Engineer: The target is N-acetylglutamate synthase from Gammaproteobacteria: MIDLNNKKFIALQNSENGEVSQQTCFHYFQQGKMIWAEYGGGEIAKGFLIGKWINETHIEFTYQHLNKKLENRFGRCVTLFQYTEQSKLLGIERWQWLDTLEKGESQIIEIE

The starting antibody Fv, numbered sequentially along each chain, is: VH: QITLKESGPTLVKPTQTLTLTCTFSGFSLSKSVATISWIRQPPGKALEWLASILAIDIKNYNPSLKSRLTVTKDTSKNQVVLTMTNMDPVDTATYYCARIQFIYLAYWGQGTLVTVSS VL: DIQMTQSPSSLSTSVGDRVTITCRASQDLYYVLAWYQQKPGKAPKLLIYDADELESGVASRFSGSGSGTDFTFTISSLQPEDVATYFCQQQNGSVITFGQGTKLEIK

Co-folded model of the target and the binder:
């Protein structure tokens, strides 16, 4: 079982219709199958997510944040985790804004 | 409209190195979140995943073939290249490239048959 | 290391019949499974993703169901153009695996 507790990630790439960028940092926590995180940086003033492990390598969550234009944004995401050859966690993500229903993809990688 | 096309030799000799190129149109490797995978299918047999390369140049390889495979990308040419060393007649297969949407192989090339024989 | 087992390995039936193909995974996938169609001499085509979601442009006679380890692919009324091999696919971590395929033929 992958353990996300106290792990930090940075966004590596995101679809153009997303707001997460390489300046966005995520700090994940985990208790059992429950996961949550806070994030910020780049276009994002402050964000939070909460969700769960749905299988051995996938999490599913909802997220909300305030962007730097002070707009509330919210959506849902599914993330597949894998290990790189350097034993870092890499997240491959499919997300959807729940207000506009726009979809996108992103990738995050463990730092430190 | 997204299209993928495999190119390379159709006949190689045992022990030679196979090099295949996948060329894309309808999207940019440098500007999109795109994972590209290589899959092969021996005649009449099941599909076998070979390798994937992510938009951020991270590479995943089928563990049983990892020592023989290298995948790279050239974003200026909008191409991904697969190299497979030490070819053997059992490696005769149709080789496909595909673009992954999340984890699903949403777009496939037409495939190229590579025959390995003396 | 997730193994995918399809049943049956081949199937011969009549136009208009209901076709059912199953895929069993060695581990819990939740809903993260796809179905593909491969016609003779052609590249595979994605039909169903997330176990039961129909890909854009795919005929409504195709459907999927199931979760966890047991998944079902259904053709509600077989058409002549549905002669193909069908297979399931998943990704766990960095490794992509496919079912061995089910060859569908018309009597």
């Amino acid at each position: 079982m992958i353990d996300l507790n106290n792990k930090k990630f940075i966004a590596l790439q995101n679809s153009e219709n997303g707001e997460v960028s390489q300046q966005t940092c995520f700090h994940y926590f985990q208790q059992g199958k429950m996961i949550w995180a806070e994030y910020g940086g780049g276009e994002i003033a402050k964000g939070f997510l909460i969700g769960k492990w749905i299988n051995e390598t996938h999490i599913e969550f909802t997220y909300q944040h305030l962007n730097k234009k002070l707009e509330n944004r919210f959506g849902r995401c599914v993330t597949l985790f894998q290990y790189t050859e350097q034993s870092k966690l890499l997240g491959i993500e499919r997300w959807q804004w729940l207000d506009t229903l726009e979809k996108g993809e992103s990738q995050i990688i463990e730092i430190e | 409209q997204i299209t993928l096309k495999e190119s390379g030799p159709t006949l190689v000799k045992p022990t030679q190195t196979l090099t295949l190129t996948c060329t894309f149109s309808g999207f940019s490797l440098s500007k999109s979140v795109a994972t590209i995978s290589w899959i092969r299918q021996p005649p009449g047999k099941a599909l076998e995943w070979l390798a994937s390369i992510l938009a951020i140049d991270i590479k995943n390889y089928n563990p049983s073939l990892k020592s023989r495979l290298t995948v790279t990308k050239d974003t200026s040419k909008n191409q991904v290249v697969l190299t497979m060393t030490n070819m053997d007649p059992v490696d005769t297969a149709t080789y496909y490239c595909a673009r992954i949407q999340f984890i699903y192989l949403a777009y496939w090339g037409q495939g190229t048959l590579v025959t390995v024989s003396s | 290391d997730i193994q995918m087992t399809q049943s049956p390995s081949s199937l011969s039936t009549s136009v208009g019949d209901r076709v059912t193909i199953t895929c069993r995974a060695s581990q819990d996938l939740y809903y993260v499974l796809a179905w593909y169609q491969q016609k003779p001499g052609k590249a595979p085509k994605l039909l169903i993703y997330d176990a039961d979601e129909l890909e854009s442009g795919v005929a409504s006679r195709f459907s999927g169901s199931g979760s966890g380890t047991d998944f079902t692919f259904t053709i509600s009324s077989l058409q002549p153009e549905d002669v193909a091999t069908y297979f399931c696919q998943q990704q766990n971590g960095s490794v992509i695996t496919f079912g061995q395929g089910t060859k569908l033929e018309i009597k």

Analyst: All structures and outcomes here are computed predictions, untested by experiment.

Engineer: Do heavy-chain L to H at position 54 and F to V at position 102, with light-chain Q to R at position 27, improve recognition?

Analyst: No, predicted recognition worsens. In CDR-H3, F102 lies against target V78, I92, E93 and R94, and its backbone hydrogen-bonds to E105. Valine loses V78, E93 and that bond. Heavy-chain H54 gains a hydrogen bond to target Q107, and light-chain R27 a salt bridge to target E56. Losing the ring may outweigh these gains, but the changes aren't separated.

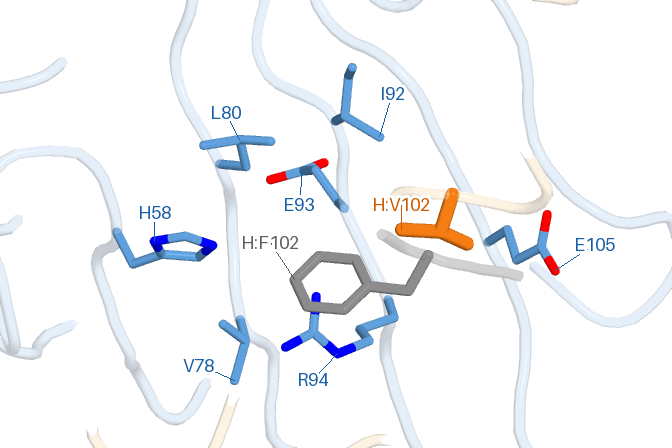
Heavy-chain F to V at position 102, old side chain gray and new orange, with target V78, I92 and R94 in blue. In every panel, a dashed line is a polar contact in that particular model; the text follows the consensus of the predictions, so the two can differ.

Engineer: Do light-chain L to F at position 29, Y to I at position 30 and D to S at position 50 improve complementarity?

Analyst: No, modelled binding is far worse. Originally, light-chain L29 bonds through its backbone to target N55, Y30 rests on target I54, and D50 pairs with target R94. The variant cannot be placed reliably, so its contacts offer no explanation.

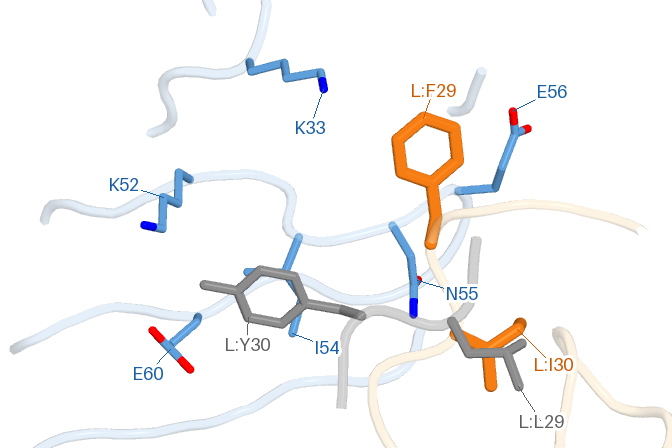
Light-chain L to F at position 29 and Y to I at position 30, overlaid on the earlier pose near target I54 and N55.

Engineer: What is the expected effect of light-chain G to S at position 93?

Analyst: Essentially none. This CDR-L3 residue gives up its backbone hydrogen bond to target T57 and only grazes the surface, suggesting that bond is dispensable.

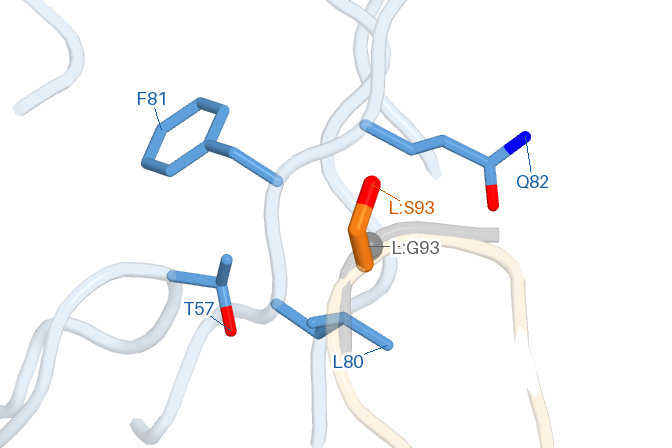
Light-chain G to S at position 93, with target T57, L80, F81 and Q82.

Engineer: Should I worry that light-chain V to L at position 32 might wreck binding?

Analyst: No, it is predicted to enhance binding and becomes the running best. Both side chains sit against target H58 from CDR-L1, and light-chain L29 loses its bond to target N55. The longer leucine may fill the space better, though the contacts don't show why it helps.

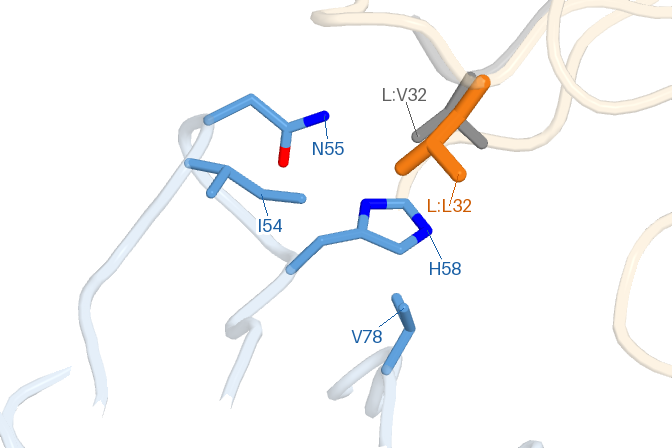
Light-chain V to L at position 32, with target I54, N55 and H58.

Engineer: Does heavy-chain I to D at position 56 gain or lose affinity?

Analyst: Neither; predicted affinity holds, and isoleucine stays. Either residue touches target L12 from CDR-H2. Tolerating a charge suggests a partly exposed site.

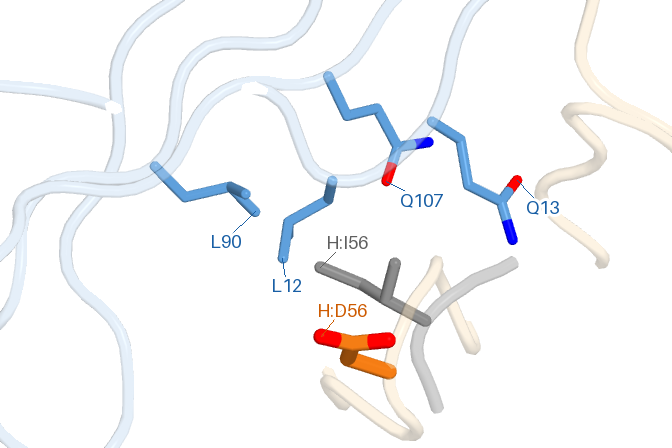
Heavy-chain I to D at position 56, with target L12 and Q13.

Engineer: Does light-chain Y to F at position 30 improve recognition?

Analyst: No, computed recognition is unaffected. The ring still meets target I54, while removing the hydroxyl removes a hydrogen bond to target E60, which apparently contributes little.

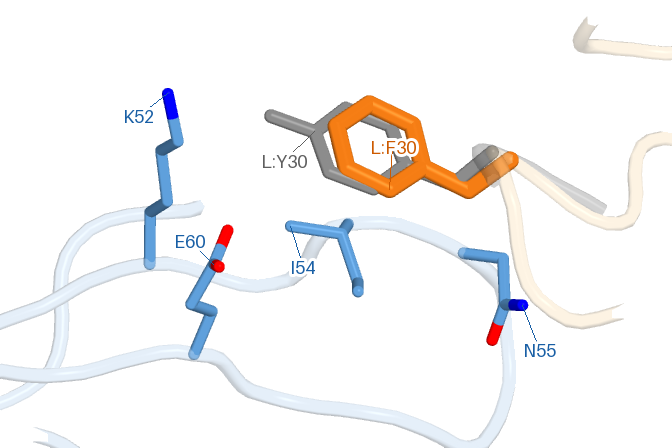
Light-chain Y to F at position 30, with target I54 and E60.

Engineer: Does heavy-chain F to I at position 102 make a better fit?

Analyst: No, predicted binding worsens. Of phenylalanine's partners, isoleucine keeps only target R94, and heavy-chain I103 leaves target L80. A new salt bridge from heavy-chain R99 to target E105 doesn't compensate. This patch seems to need the ring's breadth as well as its hydrophobicity.

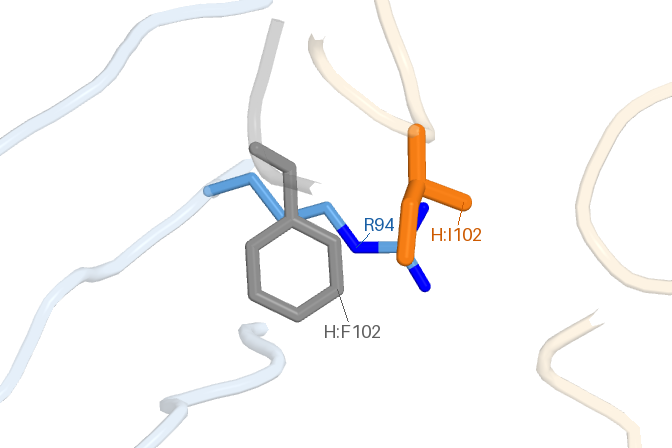
Heavy-chain F to I at position 102 near target R94, with the old binder overlaid on the new pose.

Engineer: What should I expect from light-chain D to W at position 50?

Analyst: Much weaker predicted binding. In CDR-L2, aspartate forms a salt bridge with target R94, whereas tryptophan merely lies against it. Heavy-chain V33 also loses target E105, and light-chain G93 its bond to target T57. Lost charge pairing, added bulk or both could be responsible.

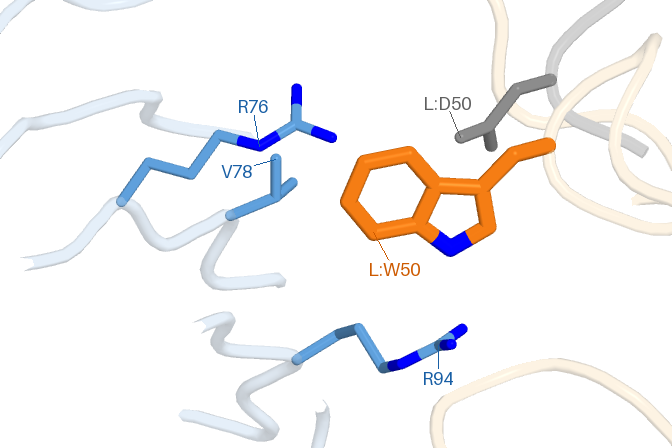
Light-chain D to W at position 50, with target R76, V78 and R94.

Engineer: Should I worry about light-chain L to H at position 32, G to Y at position 93 and S to H at position 94?

Analyst: Yes, binding is predicted to worsen greatly. In the running best, these positions respectively touch target H58, bond to T57 and skim Q82. Bulky rings might crowd that surface, but without a dependable pose this is conjecture.

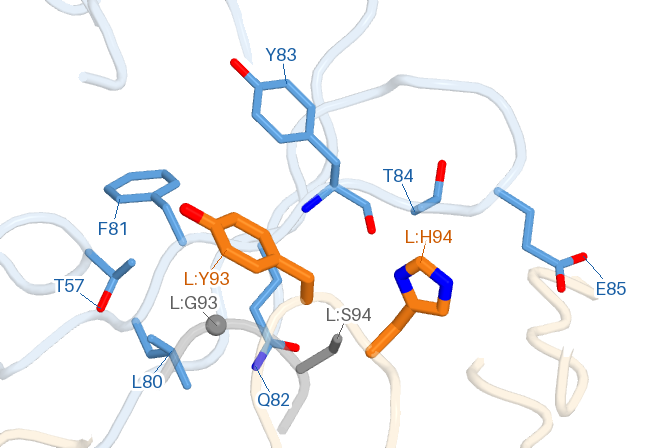
Light-chain G to Y at position 93 and S to H at position 94, with target T57 and Q82.

Engineer: Tell me whether light-chain Y to N at position 30 gains or loses affinity.

Analyst: It gains predicted affinity and is carried forward. Asparagine stays against target I54 and trades the hydrogen bond to E60 for one to I54's backbone. Light-chain L29 regains its bond to target N55, and light-chain Y31 settles onto target I54. The short amide may seat CDR-L1 better than either aromatic ring.

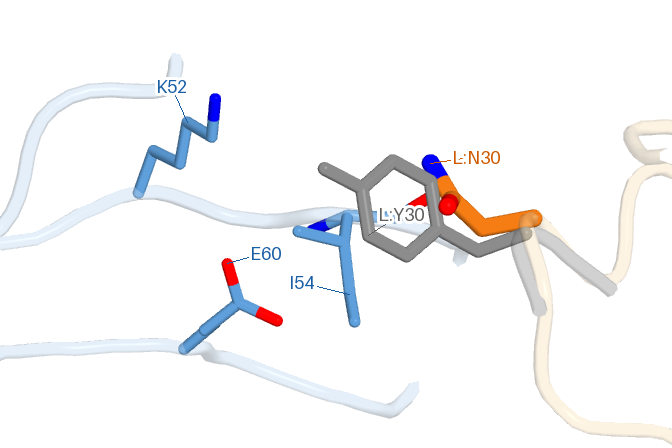
Light-chain Y to N at position 30, with target K52, I54 and E60.

Engineer: Does recognition improve with heavy-chain T to I at position 35, plus light-chain Q to K at position 91 and N to S at position 92?

Analyst: Yes, modelled recognition improves, making this the running best. In CDR-H1, threonine only brushes target Q107, while isoleucine makes nonpolar contact with target I92, which heavy-chain L54 relinquishes. Light-chain K91 retains target L80 and adds a hydrogen bond to Q82, as suits a long chain with a polar tip. Light-chain S92 bonds to target T57, as asparagine does, but through its backbone. No single change can take the credit.

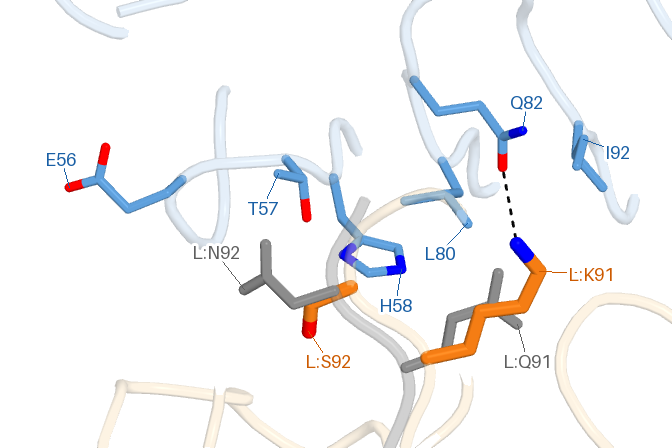
Light-chain Q to K at position 91 and N to S at position 92, with target T57, L80 and Q82.

Engineer: Does heavy-chain S to T at position 30 improve complementarity?

Analyst: No, predicted binding is unchanged. Serine scarcely reaches target Q13 and threonine makes no lasting contact, consistent with a peripheral position.

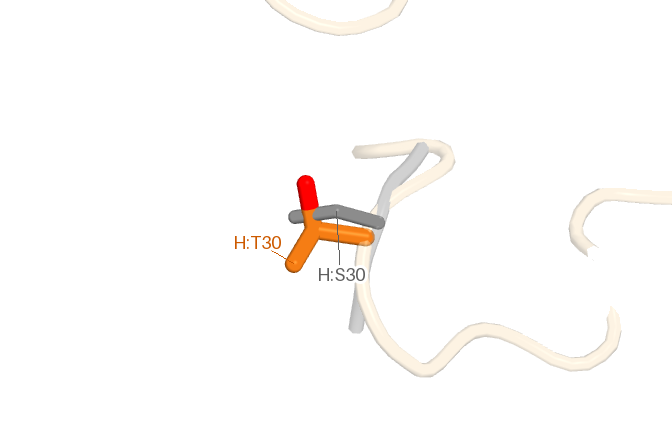
Heavy-chain S to T at position 30, with no target residue close enough to draw.

Engineer: Briefly, what is the expected effect of light-chain S to P at position 94?

Analyst: No appreciable effect, so serine stays. Proline makes fuller contact with target Q82, while heavy-chain I56 loses target Q13. These shifts may cancel or simply matter little.

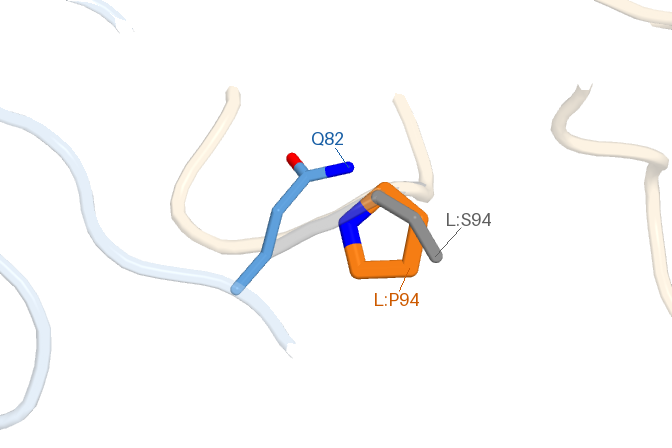
Light-chain S to P at position 94, with target Q82.

Engineer: Could heavy-chain Q to N at position 101 and F to T at position 102, with light-chain S to Q at position 92, harm binding?

Analyst: Yes, predicted binding falls sharply. Heavy-chain position 101 hardly meets target E105 either way, but T102 loses target V78, E93 and the bond to E105. Heavy-chain L54 and I103 lose their packing too. Light-chain Q92 exchanges the bond to target T57 for contact with N55. The missing ring is a plausible cause, though not isolated here.

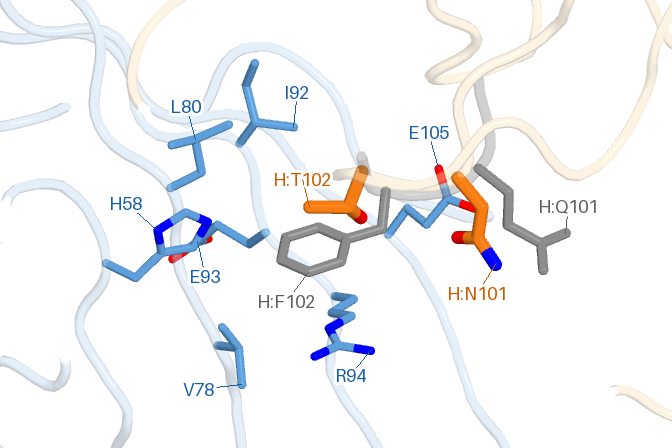
Heavy-chain Q to N at position 101 and F to T at position 102, with target V78, I92, R94 and E105.

Engineer: Is affinity gained or lost with heavy-chain V to N at position 33 and L to Y at position 54, plus light-chain K to V at position 91?

Analyst: Predicted affinity drops. Heavy-chain N33 bonds to the backbone of target E105 but gives up valine's packing against Q13, N14 and E105. Heavy-chain Y54 gains a hydrogen bond to target Q82, while light-chain V91, lacking a polar tip, loses its own. The new bonds may not repay the lost contacts, but the individual effects are unresolved.

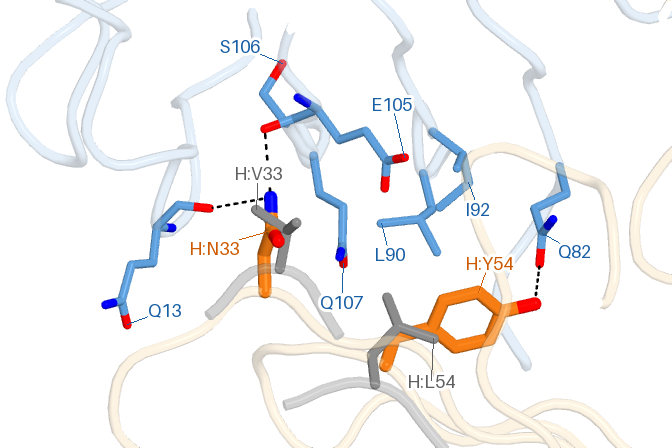
Heavy-chain V to N at position 33 and L to Y at position 54, with target Q13, Q82, L90 and E105.

Engineer: Does heavy-chain I to M at position 100 improve recognition?

Analyst: No, computed recognition is about the same. Isoleucine only grazes target E105 and methionine finds no stable partner, so this CDR-H3 side chain probably contributes little directly.

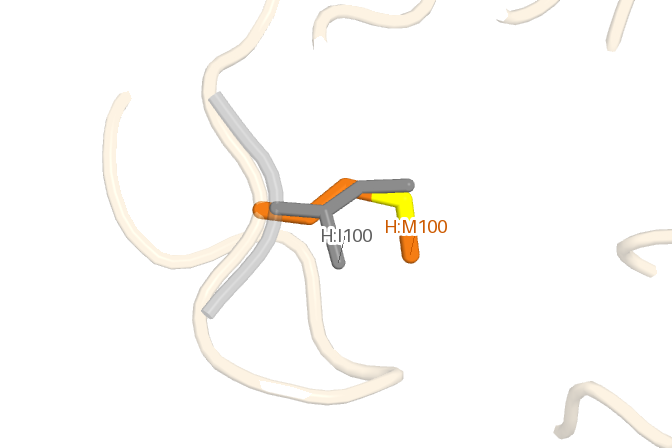
Heavy-chain I to M at position 100, with no target residue near enough to show.

Engineer: Which design is best overall?

Analyst: The one combining heavy-chain I35 with light-chain N30, L32, K91 and S92. It is predicted to bind far better than the start, with a confidently modelled interface: VH: QITLKESGPTLVKPTQTLTLTCTFSGFSLSKSVAIISWIRQPPGKALEWLASILAIDIKNYNPSLKSRLTVTKDTSKNQVVLTMTNMDPVDTATYYCARIQFIYLAYWGQGTLVTVSS VL: DIQMTQSPSSLSTSVGDRVTITCRASQDLNYLLAWYQQKPGKAPKLLIYDADELESGVASRFSGSGSGTDFTFTISSLQPEDVATYFCQQKSGSVITFGQGTKLEIK

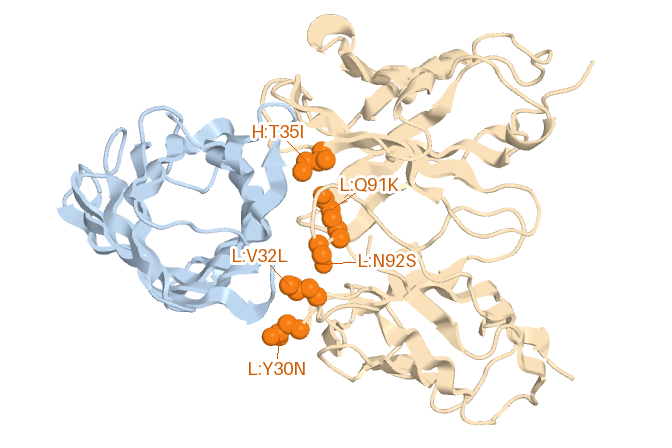
The whole final complex, target pale blue and binder pale orange, with side chains that differ from the start as orange spheres.

Engineer: What does this target want from a binder?

Analyst: The predictions favor hydrophobic cover across its strands: an aromatic ring at heavy-chain 102 over target V78, I92 and R94, supported by aliphatic heavy-chain V33, I35, L54 and I103, with light-chain leucine at 32 against target H58.

Around that, they favor well-placed polar groups on the light chain: aspartate at 50 facing target R94, and asparagine at 30 reaching the backbone of target I54. Light-chain K91 and S92 bond to target Q82 and T57, although their benefit is seen only together with heavy-chain I35.

They argue against shrinking heavy-chain F102, replacing light-chain D50 with a bulky neutral residue, or putting rings at light-chain 32, 93 and 94 together. The changes at heavy-chain 30, 56 and 100 make little predicted difference.